# Designing a nanobody against a Methylobacterium DUF2188 protein

The target was a DUF2188 domain-containing protein from Methylobacterium, possibly just one domain of it: MAASPPPAPYRLQCVVHRESASGIIIHDEQILAPSENAAVADAKARFAQLLAGRSGSAALRDRAGRVVWSRRQNTPSGSATPEPEG

The starting binder was a nanobody, numbered sequentially rather than by an antibody scheme: EVQLVESGGGLVQPGGSLRLSCAASGFTFDFYITAWFRQAPGKEREGVSGINSDGGITYYADSVKGRFTISSDNAKNTVYLQMNSLRPEDTAVYYCARTTSGIAYFFNPGDYDYWGKGTLVTVSS

Computed backbone of the complex, before any changes:
């Protein structure tokens, strides 16, 4: 088994729309992951939990600022159409 | 020590434009959210617009969408609010606020740790 590469920083930026007067949650955090694929998996899981059936959007960026994954969820719970993964 | 200083307020006629600046100093944080709030006389403070530290997320209150634009110049540690098509109901003291948490309910003042002293915008004929 090869040694894991050291983790690299990725930046997850999410916007989740709420129905309340405060309206919007901004989530802007670092993900440390040993690879881009691992960072994307982590980002997907975190976005799904934050979204909780609401609408929102997310982007994951690498150290250079390049978007390596993004998703938009514009429809109500139960009728969501997944975006193509980048 | 963190400090936020607003500038750019003034008196302007309806339909006019102003650009507010929020100059930040003393920050060492990579992840933060900066927001503009405003408070008119006799009214509660309300959120106007916000931007995260790399500019990847912006948001606007419905009442200003299409008229106001938030932007940042991180080399100058400054956030801008370009206000166009101003109306008398935009009259308020405008406050710049910042949180260093990566999570904020965008228009909840209680989530913001640092506040400027405000700049007055008056829209009157």

All structures and effects on binding described here were computed by a prediction model, not measured in a laboratory.

The first trial made two replacements in the binder's CDR3 loop, I103Q and Y105D, and predicted binding was better than that of the starting design. The original nanobody could not be placed reliably on the target. Now Q103 lay against target H27 and hydrogen-bonded to it, while D105 touched target I25 and formed a salt bridge with R18. That charge pair may have helped anchor the loop, though the two effects were not separated. This became the working design.

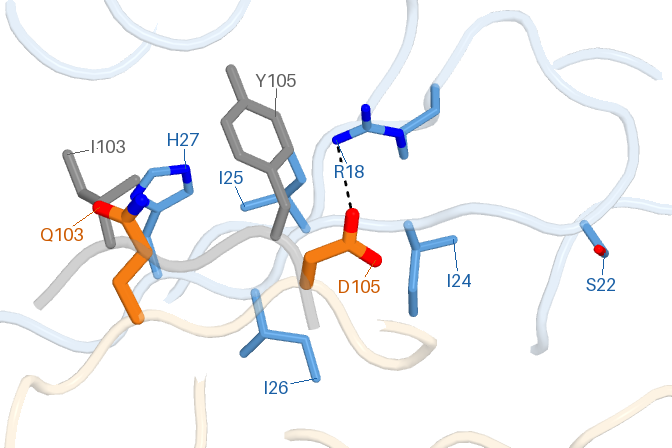
I103Q and Y105D near target R18, I25 and H27, with old side chains gray, new ones orange and target residues blue. These views use one predicted model apiece and draw its polar contacts as dashes; the description keeps to bonds found in a majority of the models.

Trial 2 evaluated G56K and I57Y in CDR2, and the prediction was unfavorable. G56 had grazed target Q13 and R61, and I57 had rested on Q13, V15 and I26. Afterward, no dependable binding position emerged. The larger side chains may have crowded this patch, or the lysine may have been repelled by target R61.

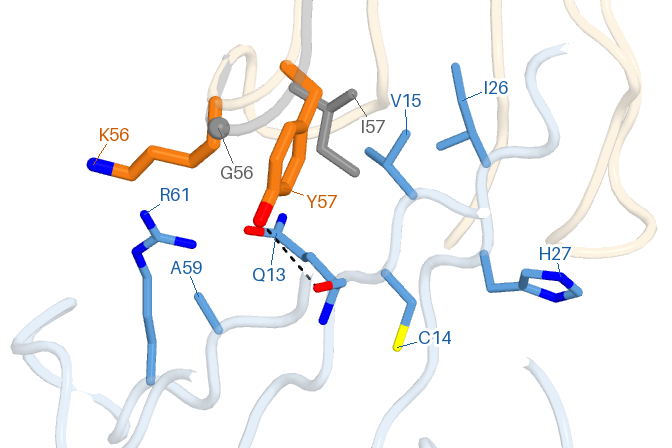
G56K and I57Y beside target Q13, V15, I26 and R61.

Carrying D30P, F31R and G102I, the binder in trial 3 was expected to attach far less firmly. In CDR1, D30 had only brushed target R11, but F31 had covered R11, D28, E29 and Q30. In CDR3, G102 had shared a backbone hydrogen bond with target D28. The new complex was too uncertain to show which replacement did the damage.

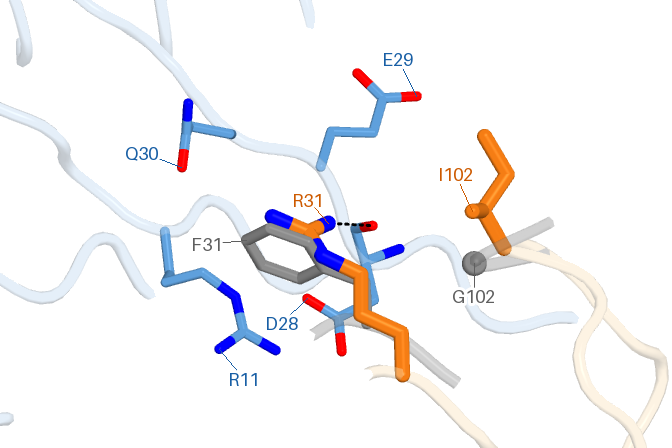
F31R and G102I with target R11, D28, E29 and Q30.

For D54S and A104P in trial 4, the computed verdict was much worse binding, with no reliable placement. D54 in CDR2 had made a salt bridge with target R11 and a hydrogen bond to Q13, and the backbone of A104 had bonded to that of target I26. Serine has no charge and proline has no backbone NH to donate, so either could have been responsible.

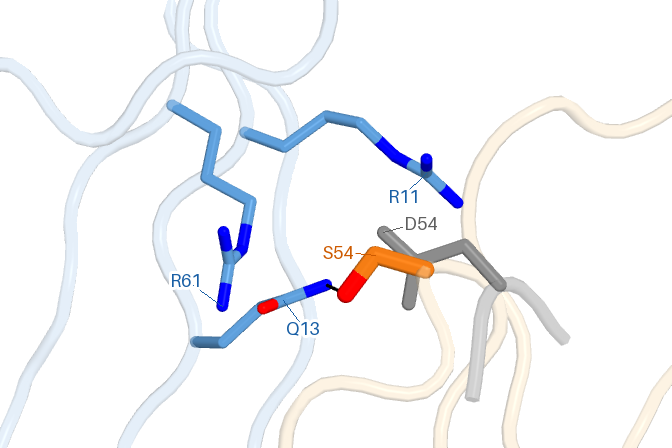
D54S near target R11, Q13 and R61.

After G56S alone in trial 5, predicted binding was on par with that of the working design. Where glycine had skimmed target Q13 and R61, serine made a hydrogen bond to Q13. The extra bond brought no evident benefit here, and the replacement was not kept.

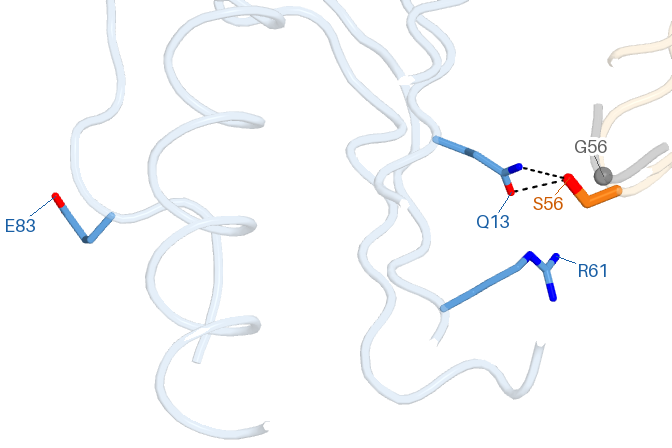
G56S with target Q13, R61 and E83.

Trial 6 tested N52D with G102S, and the prediction was strongly unfavorable. Both original residues had hydrogen-bonded to target D28, and the variant found no convincing position. N52D put a negative charge where it would probably repel D28, although the new side chain at binder position 102 may also have contributed.

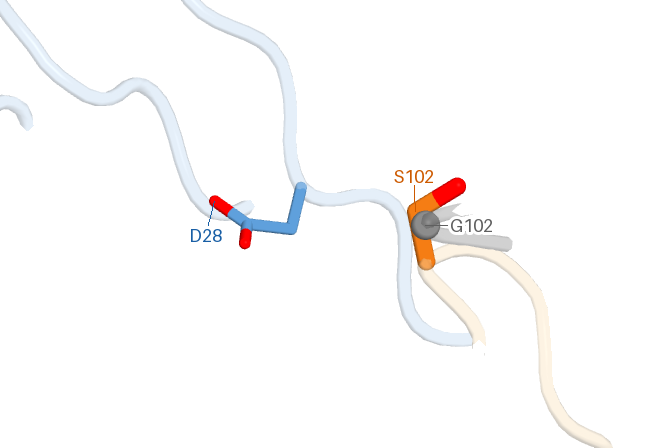
G102S beside target D28.

With I33A and Q103I, the binder in trial 7 was predicted to attach more firmly, and it became the working design. The restored I103 still lay against target H27, without glutamine's hydrogen bond. A33 in CDR1 scarcely reached target I26, which isoleucine had pressed against, and binder F107 lost contact with target S22. These losses do not explain the gain, but the bond to H27 was evidently dispensable.

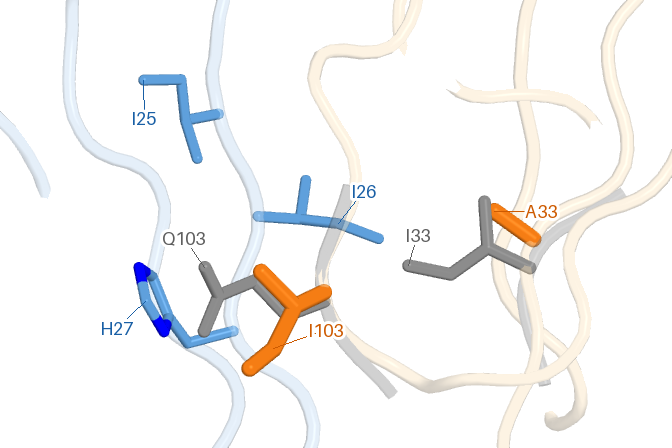
I33A and Q103I near target I25, I26 and H27.

Trial 8 returned to G56S, and the computed verdict was improved binding, so the serine was carried forward. As before, it turned a glancing contact with target Q13 and R61 into a hydrogen bond to Q13. A small hydroxyl group suits a glutamine partner, but the same bond had made no clear difference in trial 5, so its value may depend on the rest of the binder.

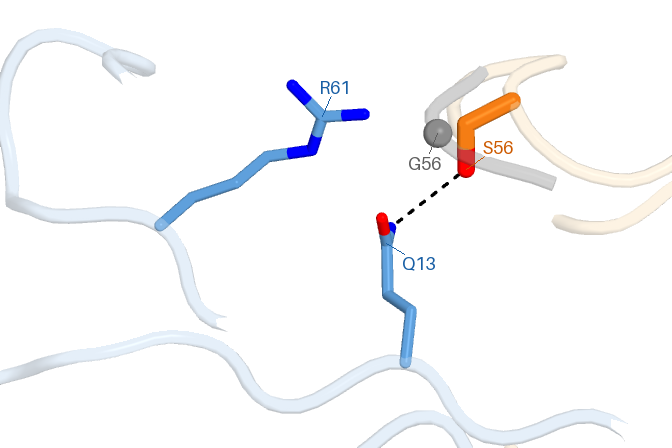
G56S beside target Q13 and R61.

After A33I, T100A and F106V in trial 9, modelled binding was better than that of the working design, and all three were kept. I33 regained its packing against target I26, while binder position 100 made no lasting target contact before or after. Like phenylalanine, V106 bonded to the backbone of target I24 and nestled against I24 and I26. Valine favors an extended backbone, which may suit pairing with this target strand, but this trial alone could not assign credit.

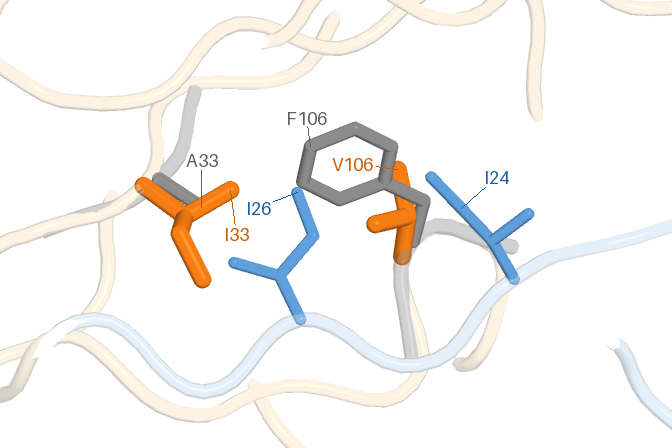
A33I and F106V with target I24 and I26.

Trial 10 evaluated G102N by itself, and the prediction was unfavorable. Asparagine preserved the backbone pairing with target D28, packed against that residue and added a hydrogen bond to its backbone. Binder I103 also gained contact with target I25. Since added contacts did not help, this spot may need glycine's small size or backbone freedom.

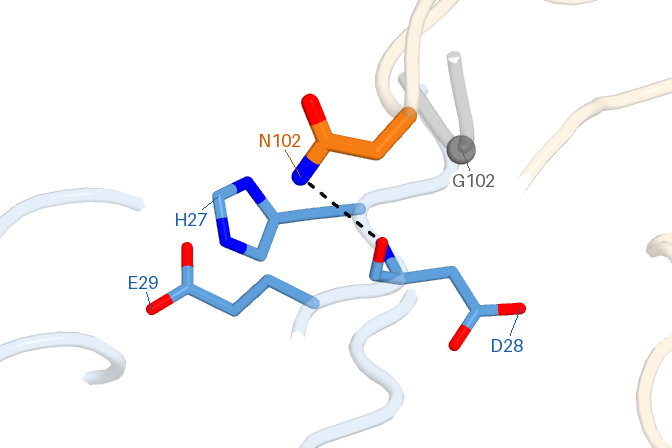
G102N near target H27, D28 and E29.

Carrying S53H, S56P and G102A, the binder in trial 11 was expected to hold on much less firmly. H53 kept serine's hydrogen bond to target R11 and added one to D28, while A102 kept its backbone bond and touched target E29. However, P56 and the nearby D54 were left without their hydrogen bonds to target Q13, and D54 stopped packing against R11. Disturbing this polar network may have outweighed the gains, which included contact between binder I57 and Q13.

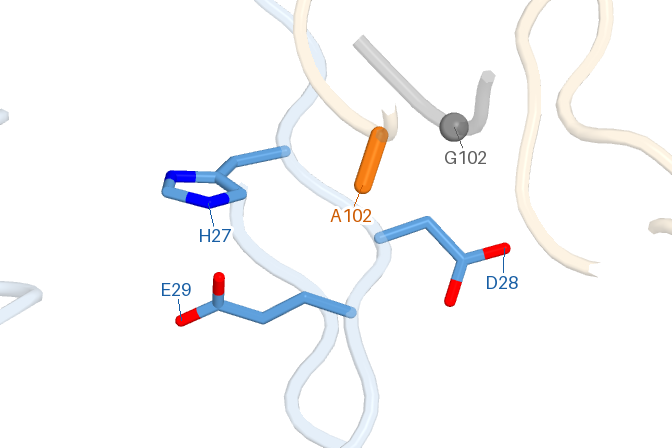
G102A beside target H27, D28 and E29.

For S56M, Y59Q and D105N in trial 12, the computed verdict was roughly steady binding, and the working design stayed as it was. M56 gave up the hydrogen bond to target Q13. Q59 still touched target I24 but lost tyrosine's hold on G23, and N105 exchanged the salt bridge with target R18 for a hydrogen bond to the backbone of S22. That bond may have compensated, along with new packing of binder I57 against target Q13 and binder F107 against target I24.

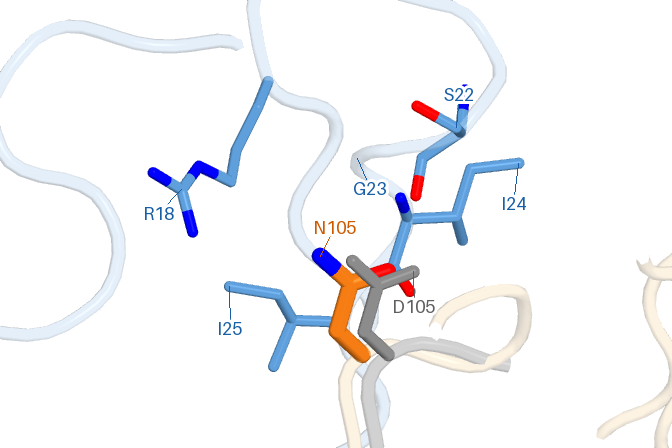
D105N with target R18, S22 and I25.

After S53L and G102R in trial 13, predicted binding was far worse than that of the working design. Leucine touched target R11 but could not supply serine's hydrogen bond. R102 retained its backbone bond and lay against target E29, while binder F31 lost its contacts with R11, D28 and E29. The long arginine may have pushed the aromatic ring aside.

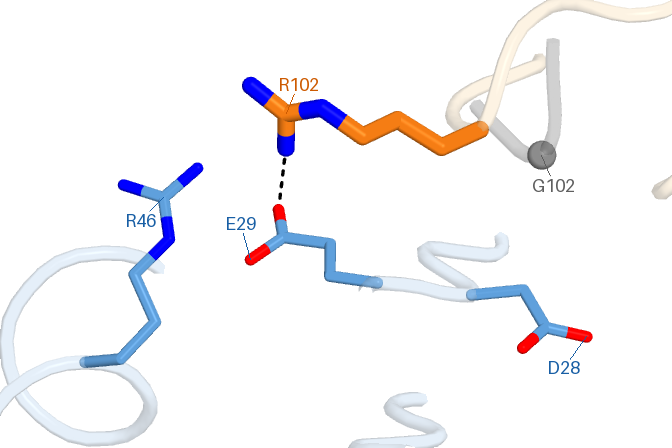
G102R near target D28, E29 and R46.

Trial 14 tested the single reversal V106F, and the prediction was strongly unfavorable. Both residues made the same backbone bond with target I24 and touched I24 and I26, so the contacts offer no explanation. The result does suggest that valine mattered in trial 9, perhaps because a compact, branched side chain fits better against two isoleucines.

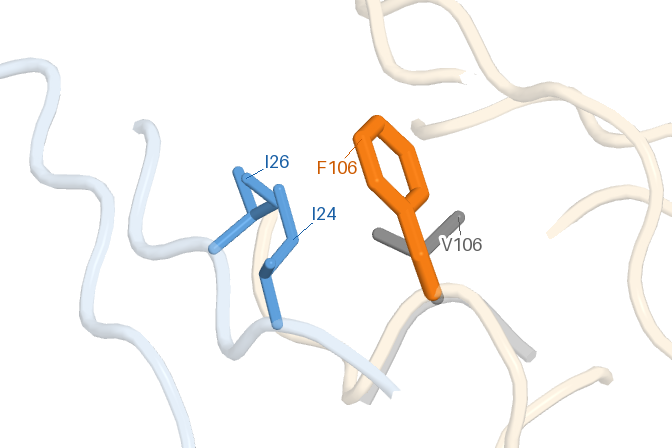
V106F beside target I24 and I26.

With F31I, D54G and S56T, the binder in trial 15 was predicted to attach less firmly. I31 reached target R11 and D28 but no longer E29 or Q30, and G54 lacked aspartate's salt bridge to R11 and hydrogen bond to Q13. T56 kept its own bond to target Q13 and packed against Q13 and R61, and binder I57 also met Q13, but these gains apparently fell short of the losses.

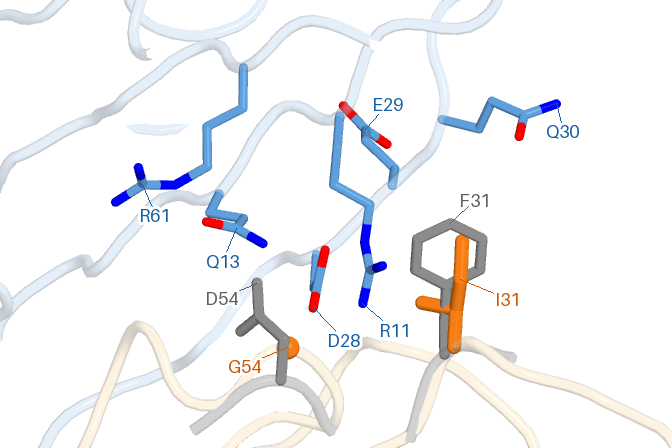
F31I and D54G with target R11, Q13, D28, E29 and Q30.

For G102A and I103L in trial 16, the computed verdict was weaker binding. A102 kept the backbone bond to target D28 and added packing there, while L103 rested on target H27 as isoleucine had. Even a methyl group may be unwelcome at position 102, though leucine's different shape could share the blame.

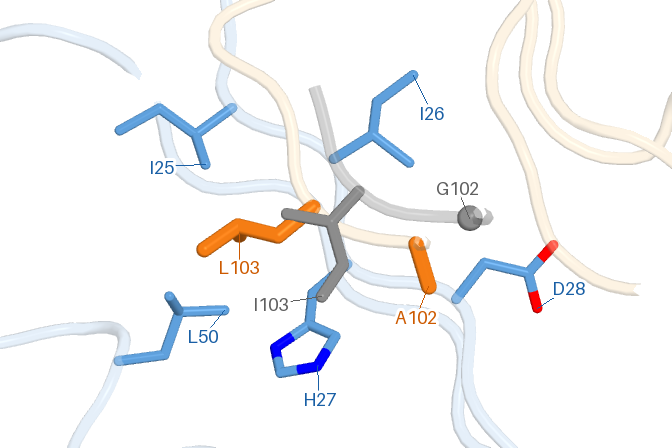
G102A and I103L near target I25, H27 and D28.

After I57M in trial 17, modelled binding was far worse than that of the working design. Methionine kept contact with target I26 but traded V15 for Q13. Binder Y59 picked up target V15 and I26 while losing its packing and hydrogen bond with G23. The branched isoleucine may both fill this hydrophobic patch and keep the tyrosine in place.

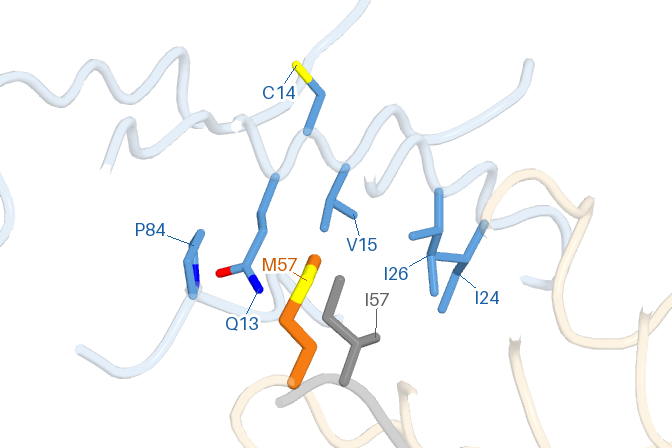
I57M beside target Q13, V15, I24 and I26.

The best design overall came from trial 9. With G56S, T100A, Y105D and F106V, it had a confidently modelled interface and was predicted to bind far better than the starting nanobody.

Its sequence was: EVQLVESGGGLVQPGGSLRLSCAASGFTFDFYITAWFRQAPGKEREGVSGINSDGSITYYADSVKGRFTISSDNAKNTVYLQMNSLRPEDTAVYYCARTASGIADVFNPGDYDYWGKGTLVTVSS

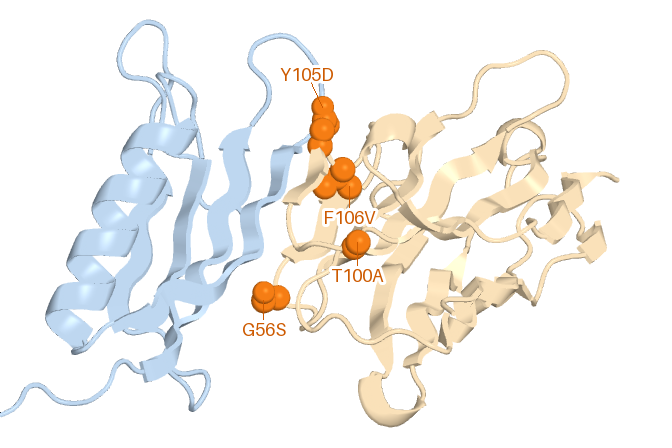
The whole final complex, with the target pale blue, the binder pale orange and side chains that differ from the start as orange spheres.

Against this target, the predictions favor a CDR3 that runs along the strand from I24 to D28, with binder G102, A104 and V106 bonding backbone to backbone with target D28, I26 and I24, respectively. Single replacements support glycine at 102, valine over phenylalanine at 106, and isoleucine over methionine at 57, facing target V15 and I26. Binder I33 and I103 add nonpolar packing against target I26 and H27.

Around that core, the favored design has an aromatic F31 spanning target R11 and D28 to Q30, a neutral N52 bonding to target D28, and small polar or acidic residues at 53, 54 and 56 facing target R11 and Q13. Binder D105 pairs with target R18 and binder Y59 with target G23, though one combination replaced both at no clear cost. Most of these outer preferences rest on grouped replacements and are less certain. The predictions argue against any side chain at 102 and, more tentatively, against proline in the paired backbone or an acid at 52, and they give no reason to keep a replacement merely because it adds contacts.